Student: The target is ferrous iron transport protein A from Lachnospiraceae: MESLSNARRGETCTIKWMFGSPVHLAWMDELHMRPGSQVTVIQNTMGSLIVGVDGRRLAVSRDAADQIKY

The starting nanobody, numbered sequentially, is: QVQLVESGGGLAKPGGSLRLSCVATGTTHSINQMGWYRQAPGKDRELVAEIGSGGSTKYADSVKGRFTISRDDAKNAVYLQMSDLKSEDTAVYYCNIDILFSSGGWVMAADYWGQGTRVTVSS

The two are predicted to dock like this:
């Protein structure tokens, strides 16, 4: 099990779980980031990731990506 | 659920004008960048105009001087005033916005697209 922040460009990750405040979890759910979601890593740079989820591109800060496990 | 509602497309004659509108509903989050893209049959989607939260604008060369983008943050809306329309402006026009979800150093941002509104310019 790894944090999304460690995923490499081109990987498709299936989320196992997320942790965080109720607000962060609600925002993740609004963006379709849920256990079982497939996340494709488009880019992983120093401070953030660009990922594909359910046909949408998301920019994800390292702090947010650290809360997402796959 | 965030939805983008586009309006203002339709038929126009060369030299005519149309005003496109796009309103984002279903969010209380900040909107960063807003813009308009278009796709003509058999062509790739291309940028027409974009406007940042600070008001800076960028236009495709083919529309400079004829189109004006504006935004109204109180309504979560972006507009495209199209003047001096030409047949090559015929396309489906798509609204695009970026929504920010942030709390301190925790940030996620997502782009959203409208369903498209058709603009046809013909004599």
């Amino acid at each position: 099990m790894e944090s999304l922040s460690n995923a490499r460009r081109g990987e498709t990750c299936t989320i196992k779980w997320m942790f965080g405040s109720p607000v962060h979890l609600a925002w993740m759910d609004e963006l379709h980031m849920r256990p079982g979601s497939q996340v494709t890593v488009i880019q992983n740079t120093m401070g953030s990731l660009i990922v594909g989820v359910d046909g949408r591109r998301l920019a994800v800060s390292r702090d947010a990506a650290d809360q997402i496990k796959y | 659920q965030v939805q983008l509602v586009e309006s203002g497309g339709g038929l126009a004659k060369p030299g005519g004008s149309l005003r496109l509108s796009c309103v984002a509903t279903g969010t209380t989050h900040s909107i960063n960048q807003m813009g308009w893209y278009r796709q003509a049959p058999g062509k790739d989607r291309e940028l027409v105009a974009e406007i940042g939260s600070g008001g800076s604008t960028k236009y495709a060369d083919s529309v400079k001087g004829r189109f004006t983008i504006s935004r109204d943050d109180a309504k979560n809306a972006v507009y495209l005033q199209m003047s001096d329309l030409k047949s090559e402006d015929t396309a489906v026009y798509y609204c695009n916005i970026d929504i920010l979800f942030s709390s301190g150093g925790w940030v996620m941002a997502a782009d959203y697209w409208g369903q498209g509104t058709r603009v046809t310019v013909s004599s």

Tutor: All the structures and outcomes here are model predictions, untested by experiment.

Student: What do the binder changes S103→Y and Y112→G do?

Tutor: Predicted affinity falls sharply. In CDR3, S103 lay against the target's H24 and W27, and Y112 against its R56. The variant has no reliable placement. Tyrosine may crowd the first site, while glycine strips the side chain from the second.

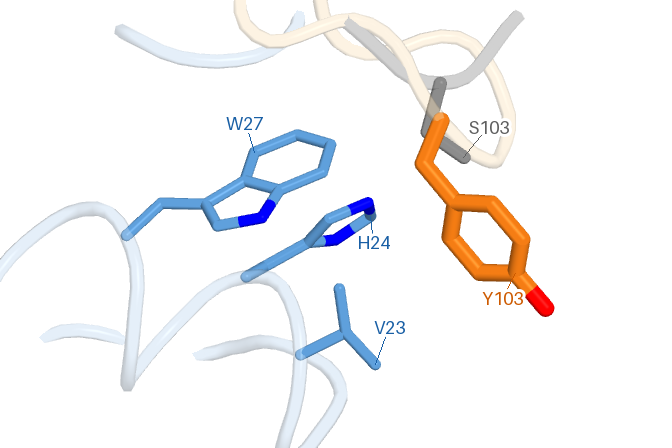
S103→Y beside target V23, H24 and W27, with the old side chain gray, the new one orange and target residues blue. Throughout, dashed lines are the polar contacts of just the one model drawn; only those that persist from model to model count as bonds in the text.

Student: And V107→R with A109→I?

Tutor: This ranks higher and becomes the template for further changes. Both positions keep their backbone hydrogen bonds, 107 to target S61 and 109 to A59. Nearby, binder M108 gains contact with A64, and D111 with R57. Isoleucine favors an extended backbone and may steady this stretch, though neither change is tested alone.

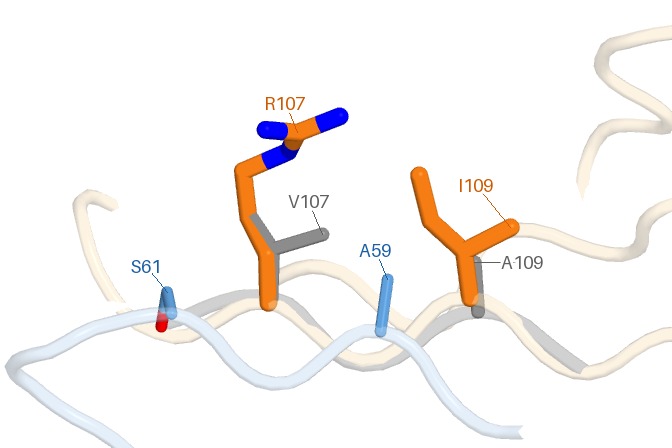
V107→R and A109→I with target A59 and S61.

Student: What about R107→K and A110→T?

Tutor: The design ranks lower. K107 keeps the bonds to S61. Where alanine only grazed the target, T110 meets R56 and L58 and bonds to the R57 backbone. But binder D111 loses its hold on R57, which may outweigh those gains.

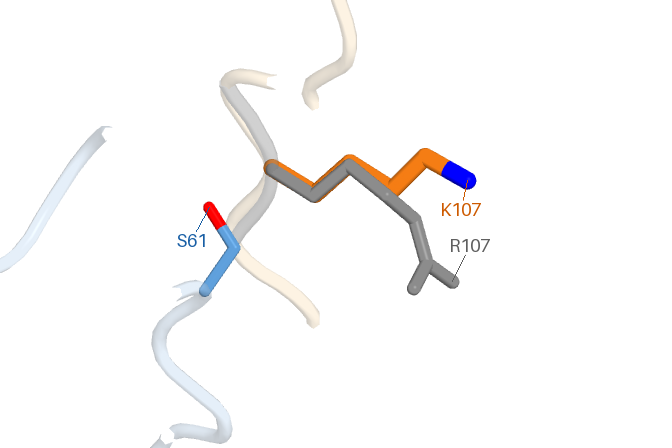
R107→K beside target S61.

Student: How do M108→Y and D111→Y fare?

Tutor: Predicted affinity is much lower, and the binding geometry is uncertain. M108 nestled among target L31, V60 and A64, a hydrophobic patch where a rigid ring may not fit. Replacing D111 also removes the carboxylate that bonded to the R57 backbone.

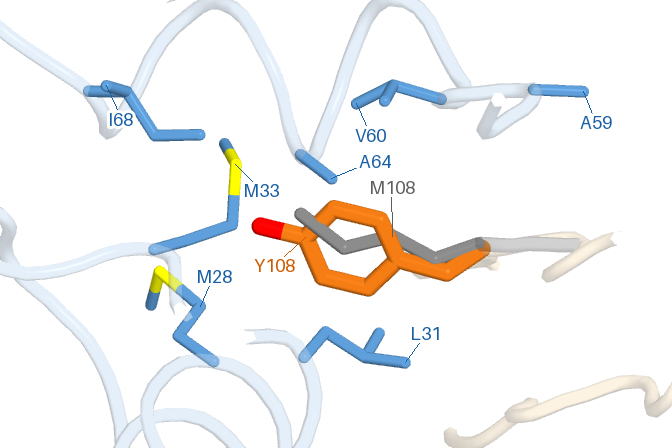
M108→Y among target M28, L31, M33, A59, V60, A64 and I68.

Student: Next, R107→L with Y112→F?

Tutor: It ranks far lower, with no dependable complex to inspect. R107 held S61 through its backbone, which leucine could also do, and phenylalanine keeps the ring that lay against R56. The lost hydroxyl might matter, but the old contacts don't explain the drop.

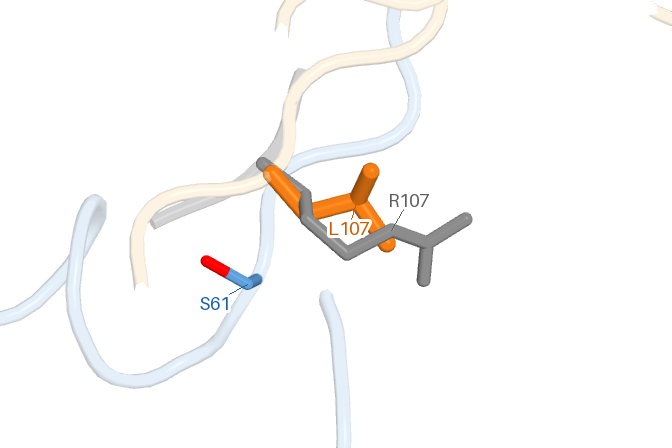
R107→L beside target S61.

Student: What happens with G105→A and A110→L?

Tutor: Predicted affinity falls. A105 keeps the backbone bond to S61 and adds contact with target D63, while L110 reaches L31, R56 and L58. Yet binder D111 loses its hydrogen bonds to R56 and R57. As with threonine, a larger residue at 110 seems to unseat its neighbor.

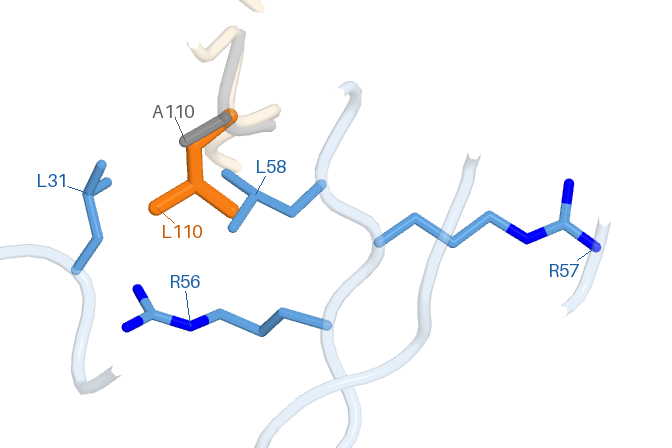
A110→L with target L31, R56, R57 and L58.

Student: And R107→M with A110→I?

Tutor: That ranks far lower and cannot be placed with confidence. Methionine could in principle keep the backbone bonds to S61, so I suspect the branched isoleucine, which needs more room than alanine beside the target's strand.

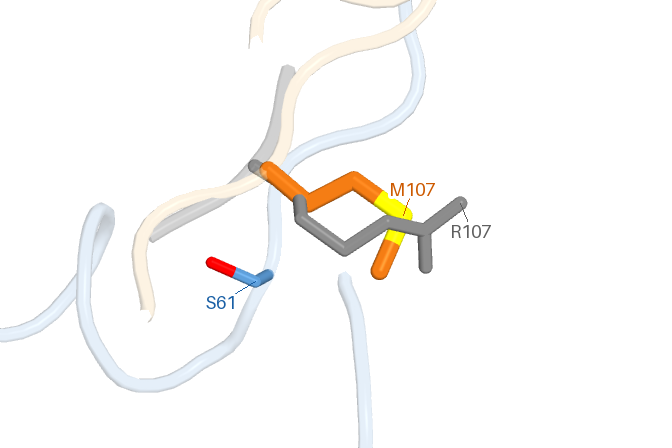
R107→M beside target S61.

Student: What if S103→M accompanies A110→L?

Tutor: Predicted affinity drops steeply, and the new contacts are unresolved. L110 still allowed a defined complex when paired with A105, so methionine may add trouble by crowding target H24 and W27, where the small serine fitted.

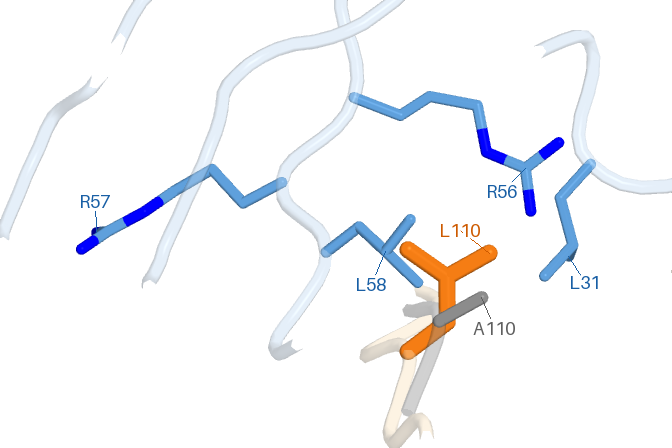
A110→L near target L31, R56, R57 and L58.

Student: How about H29→N, in CDR1, with Y112→K?

Tutor: The pair ranks far lower and gives no trustworthy structure. Binder H29 rested against target W27, and Y112 against R56. Both rings are gone, and lysine would bring a positive charge near an arginine. Either change could be responsible.

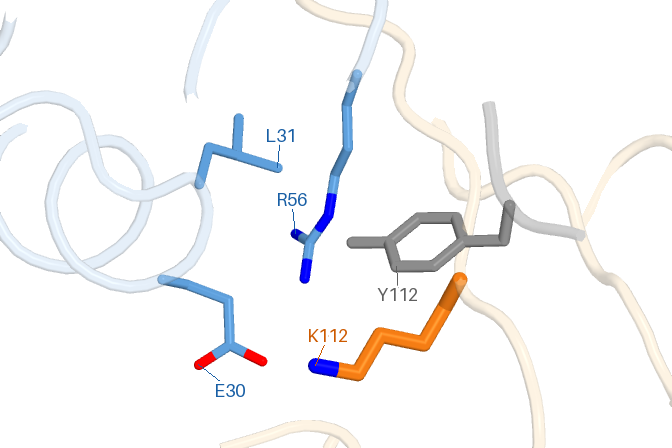
Y112→K near target E30, L31 and R56.

Student: What comes of F101→D and W106→M?

Tutor: Predicted affinity is far lower, with no convincing arrangement. F101 covered target W27, E30 and L31, where aspartate would face greasy side chains and a like charge. W106 lay against H24, W27, M28 and A64, and hydrogen-bonded to H24 and Q67. Methionine offers neither its broad ring nor its ring NH.

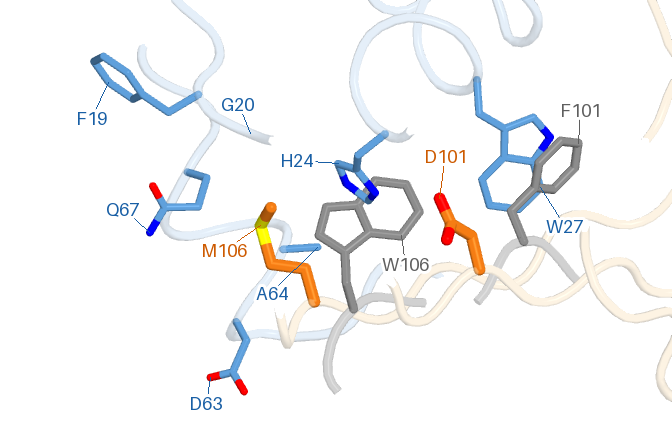
W106→M and F101→D with target F19, G20, H24, W27, D63, A64 and Q67.

Student: And F101→W with D111→Y?

Tutor: This ranks far lower. W101 touches the same residues as phenylalanine. Y111 keeps its backbone pairing and contact with R57, but loses the side-chain bond there and the bond to R56. Binder W106 also loses its bond to H24, and M108 its contact with A64, suggesting that the loop sits less well.

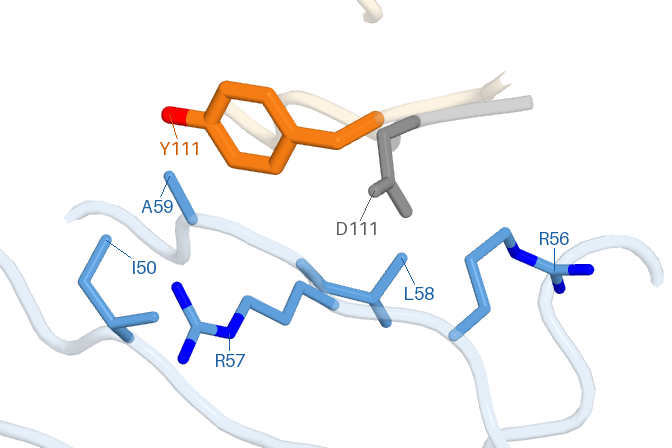
D111→Y with target I50, R56, R57, L58 and A59.

Student: Suppose F101→W comes with A110→S?

Tutor: Predicted affinity is lower. W101 and H29 gain hydrogen bonds to target E30, and S110 bonds to the R57 backbone. However, D111 loses R57, as it did beside T110. The new bonds apparently don't make up for that.

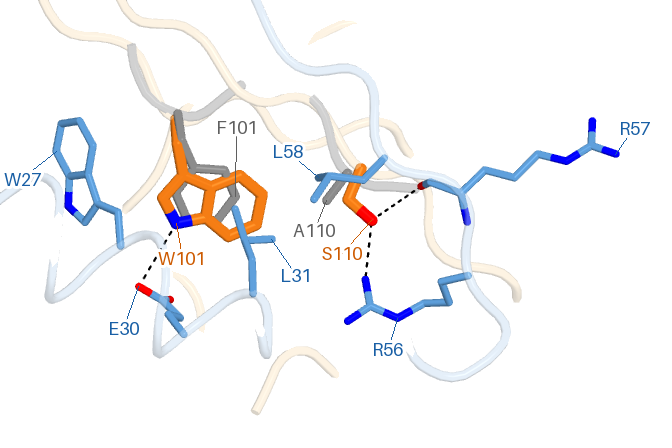
F101→W and A110→S with target W27, E30, L31, R56, R57 and L58.

Student: What about R107→L with D111→Y?

Tutor: Predicted affinity is about the same, so the template stays. L107 keeps the S61 bonds. Y111 gives up some hydrogen bonding but retains the R57 backbone pairing and spreads over L58 and A59, perhaps in compensation. Since both changes are tolerated here, their earlier partners Y112→F, M108→Y and F101→W look more suspect.

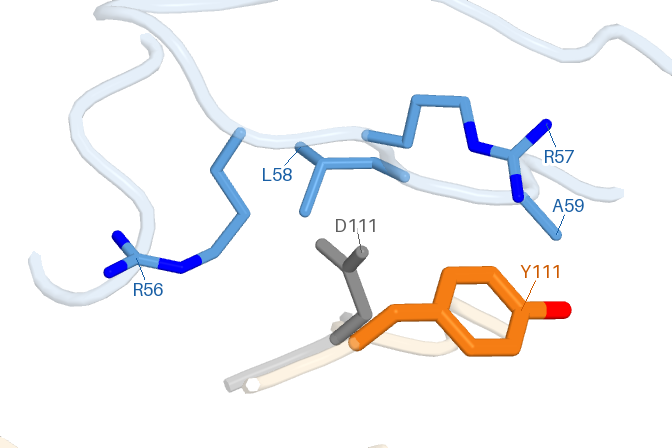
D111→Y beside target R56, R57, L58 and A59.

Student: How do R107→E and D111→E do?

Tutor: Predicted affinity rises, making this the new template. E107 keeps the S61 bonds. E111 keeps its backbone bonds to R56 and R57 and still lies against R57, though its side-chain bond to that backbone goes. No added contact explains the gain, but a longer acidic side chain may suit these arginines.

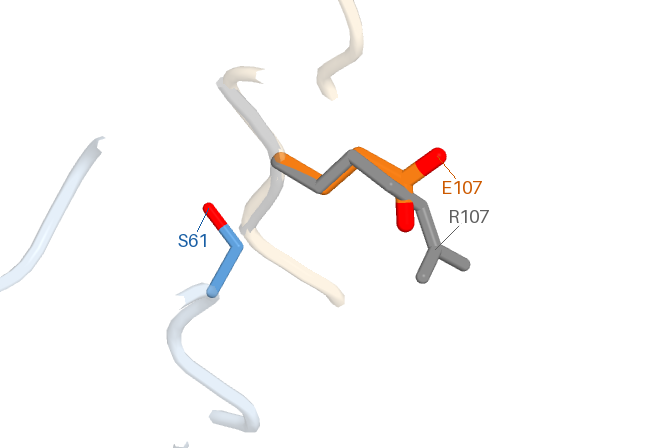
R107→E beside target S61.

Student: And G105→T with M108→I?

Tutor: The design ranks higher, and both changes join the template. T105 keeps the backbone bond to S61 and adds a hydrogen bond to target D63. I108 gives up M28 and M33, gains L58, and keeps L31, V60 and A64. The new bond, a snugger hydrophobic fit, or both could be helping.

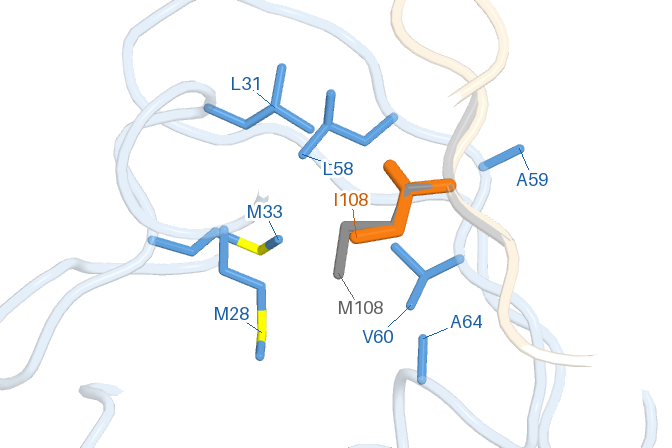
M108→I among target M28, L31, M33, L58, A59, V60 and A64.

Student: What do S102→A and E107→Q do?

Tutor: The ranking is essentially unchanged, so neither is kept. Position 102 only brushes target W27 either way, Q107 keeps the S61 bonds, and W106 picks up contact with D63. A negative charge at 107 thus seems dispensable.

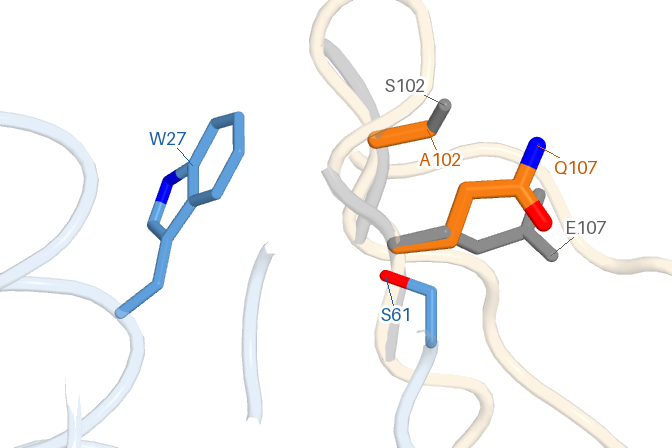
E107→Q and S102→A with target W27 and S61.

Student: Which design comes out best overall?

Tutor: The one carrying G105→T, V107→E, M108→I, A109→I and D111→E. It ranks far higher than the start, and its confidently predicted interface includes a salt bridge from binder E111 to target R57.

Its sequence is: QVQLVESGGGLAKPGGSLRLSCVATGTTHSINQMGWYRQAPGKDRELVAEIGSGGSTKYADSVKGRFTISRDDAKNAVYLQMSDLKSEDTAVYYCNIDILFSSGTWEIIAEYWGQGTRVTVSS

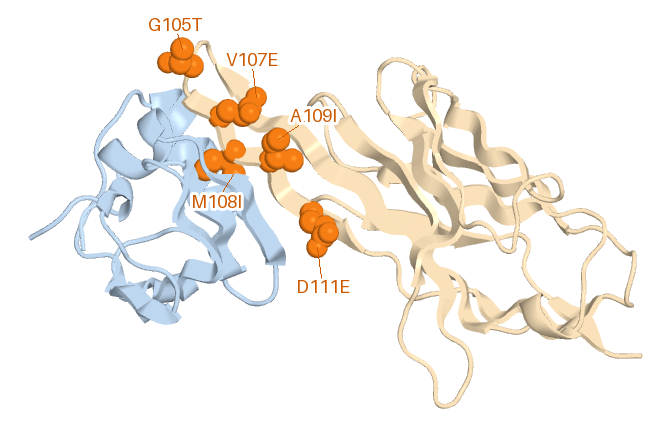
The whole final complex, with the target pale blue, the binder pale orange and side chains that differ from the start as orange spheres.

Student: So what does this target want from a binder?

Tutor: The predictions favor a CDR3 that runs along the target's strand, pairing its backbone at 107, 109 and 111 with S61, A59 and R57. The side chain at 107 can vary. Isoleucine suits 109, and glutamate suits 111, beside the arginines. Position 108 favors an aliphatic side chain against L31, L58, V60 and A64, and threonine at 105 offers D63 a hydroxyl. The best design also keeps binder H29, F101 and W106 around target W27, and Y112 against R56.

Because changes came in pairs, the cautions are inferences. Avoid bulk at 103, a large ring at 108, and replacing those aromatic residues. Keep alanine at 110: every larger residue there came with a lower ranking, even when it added contacts.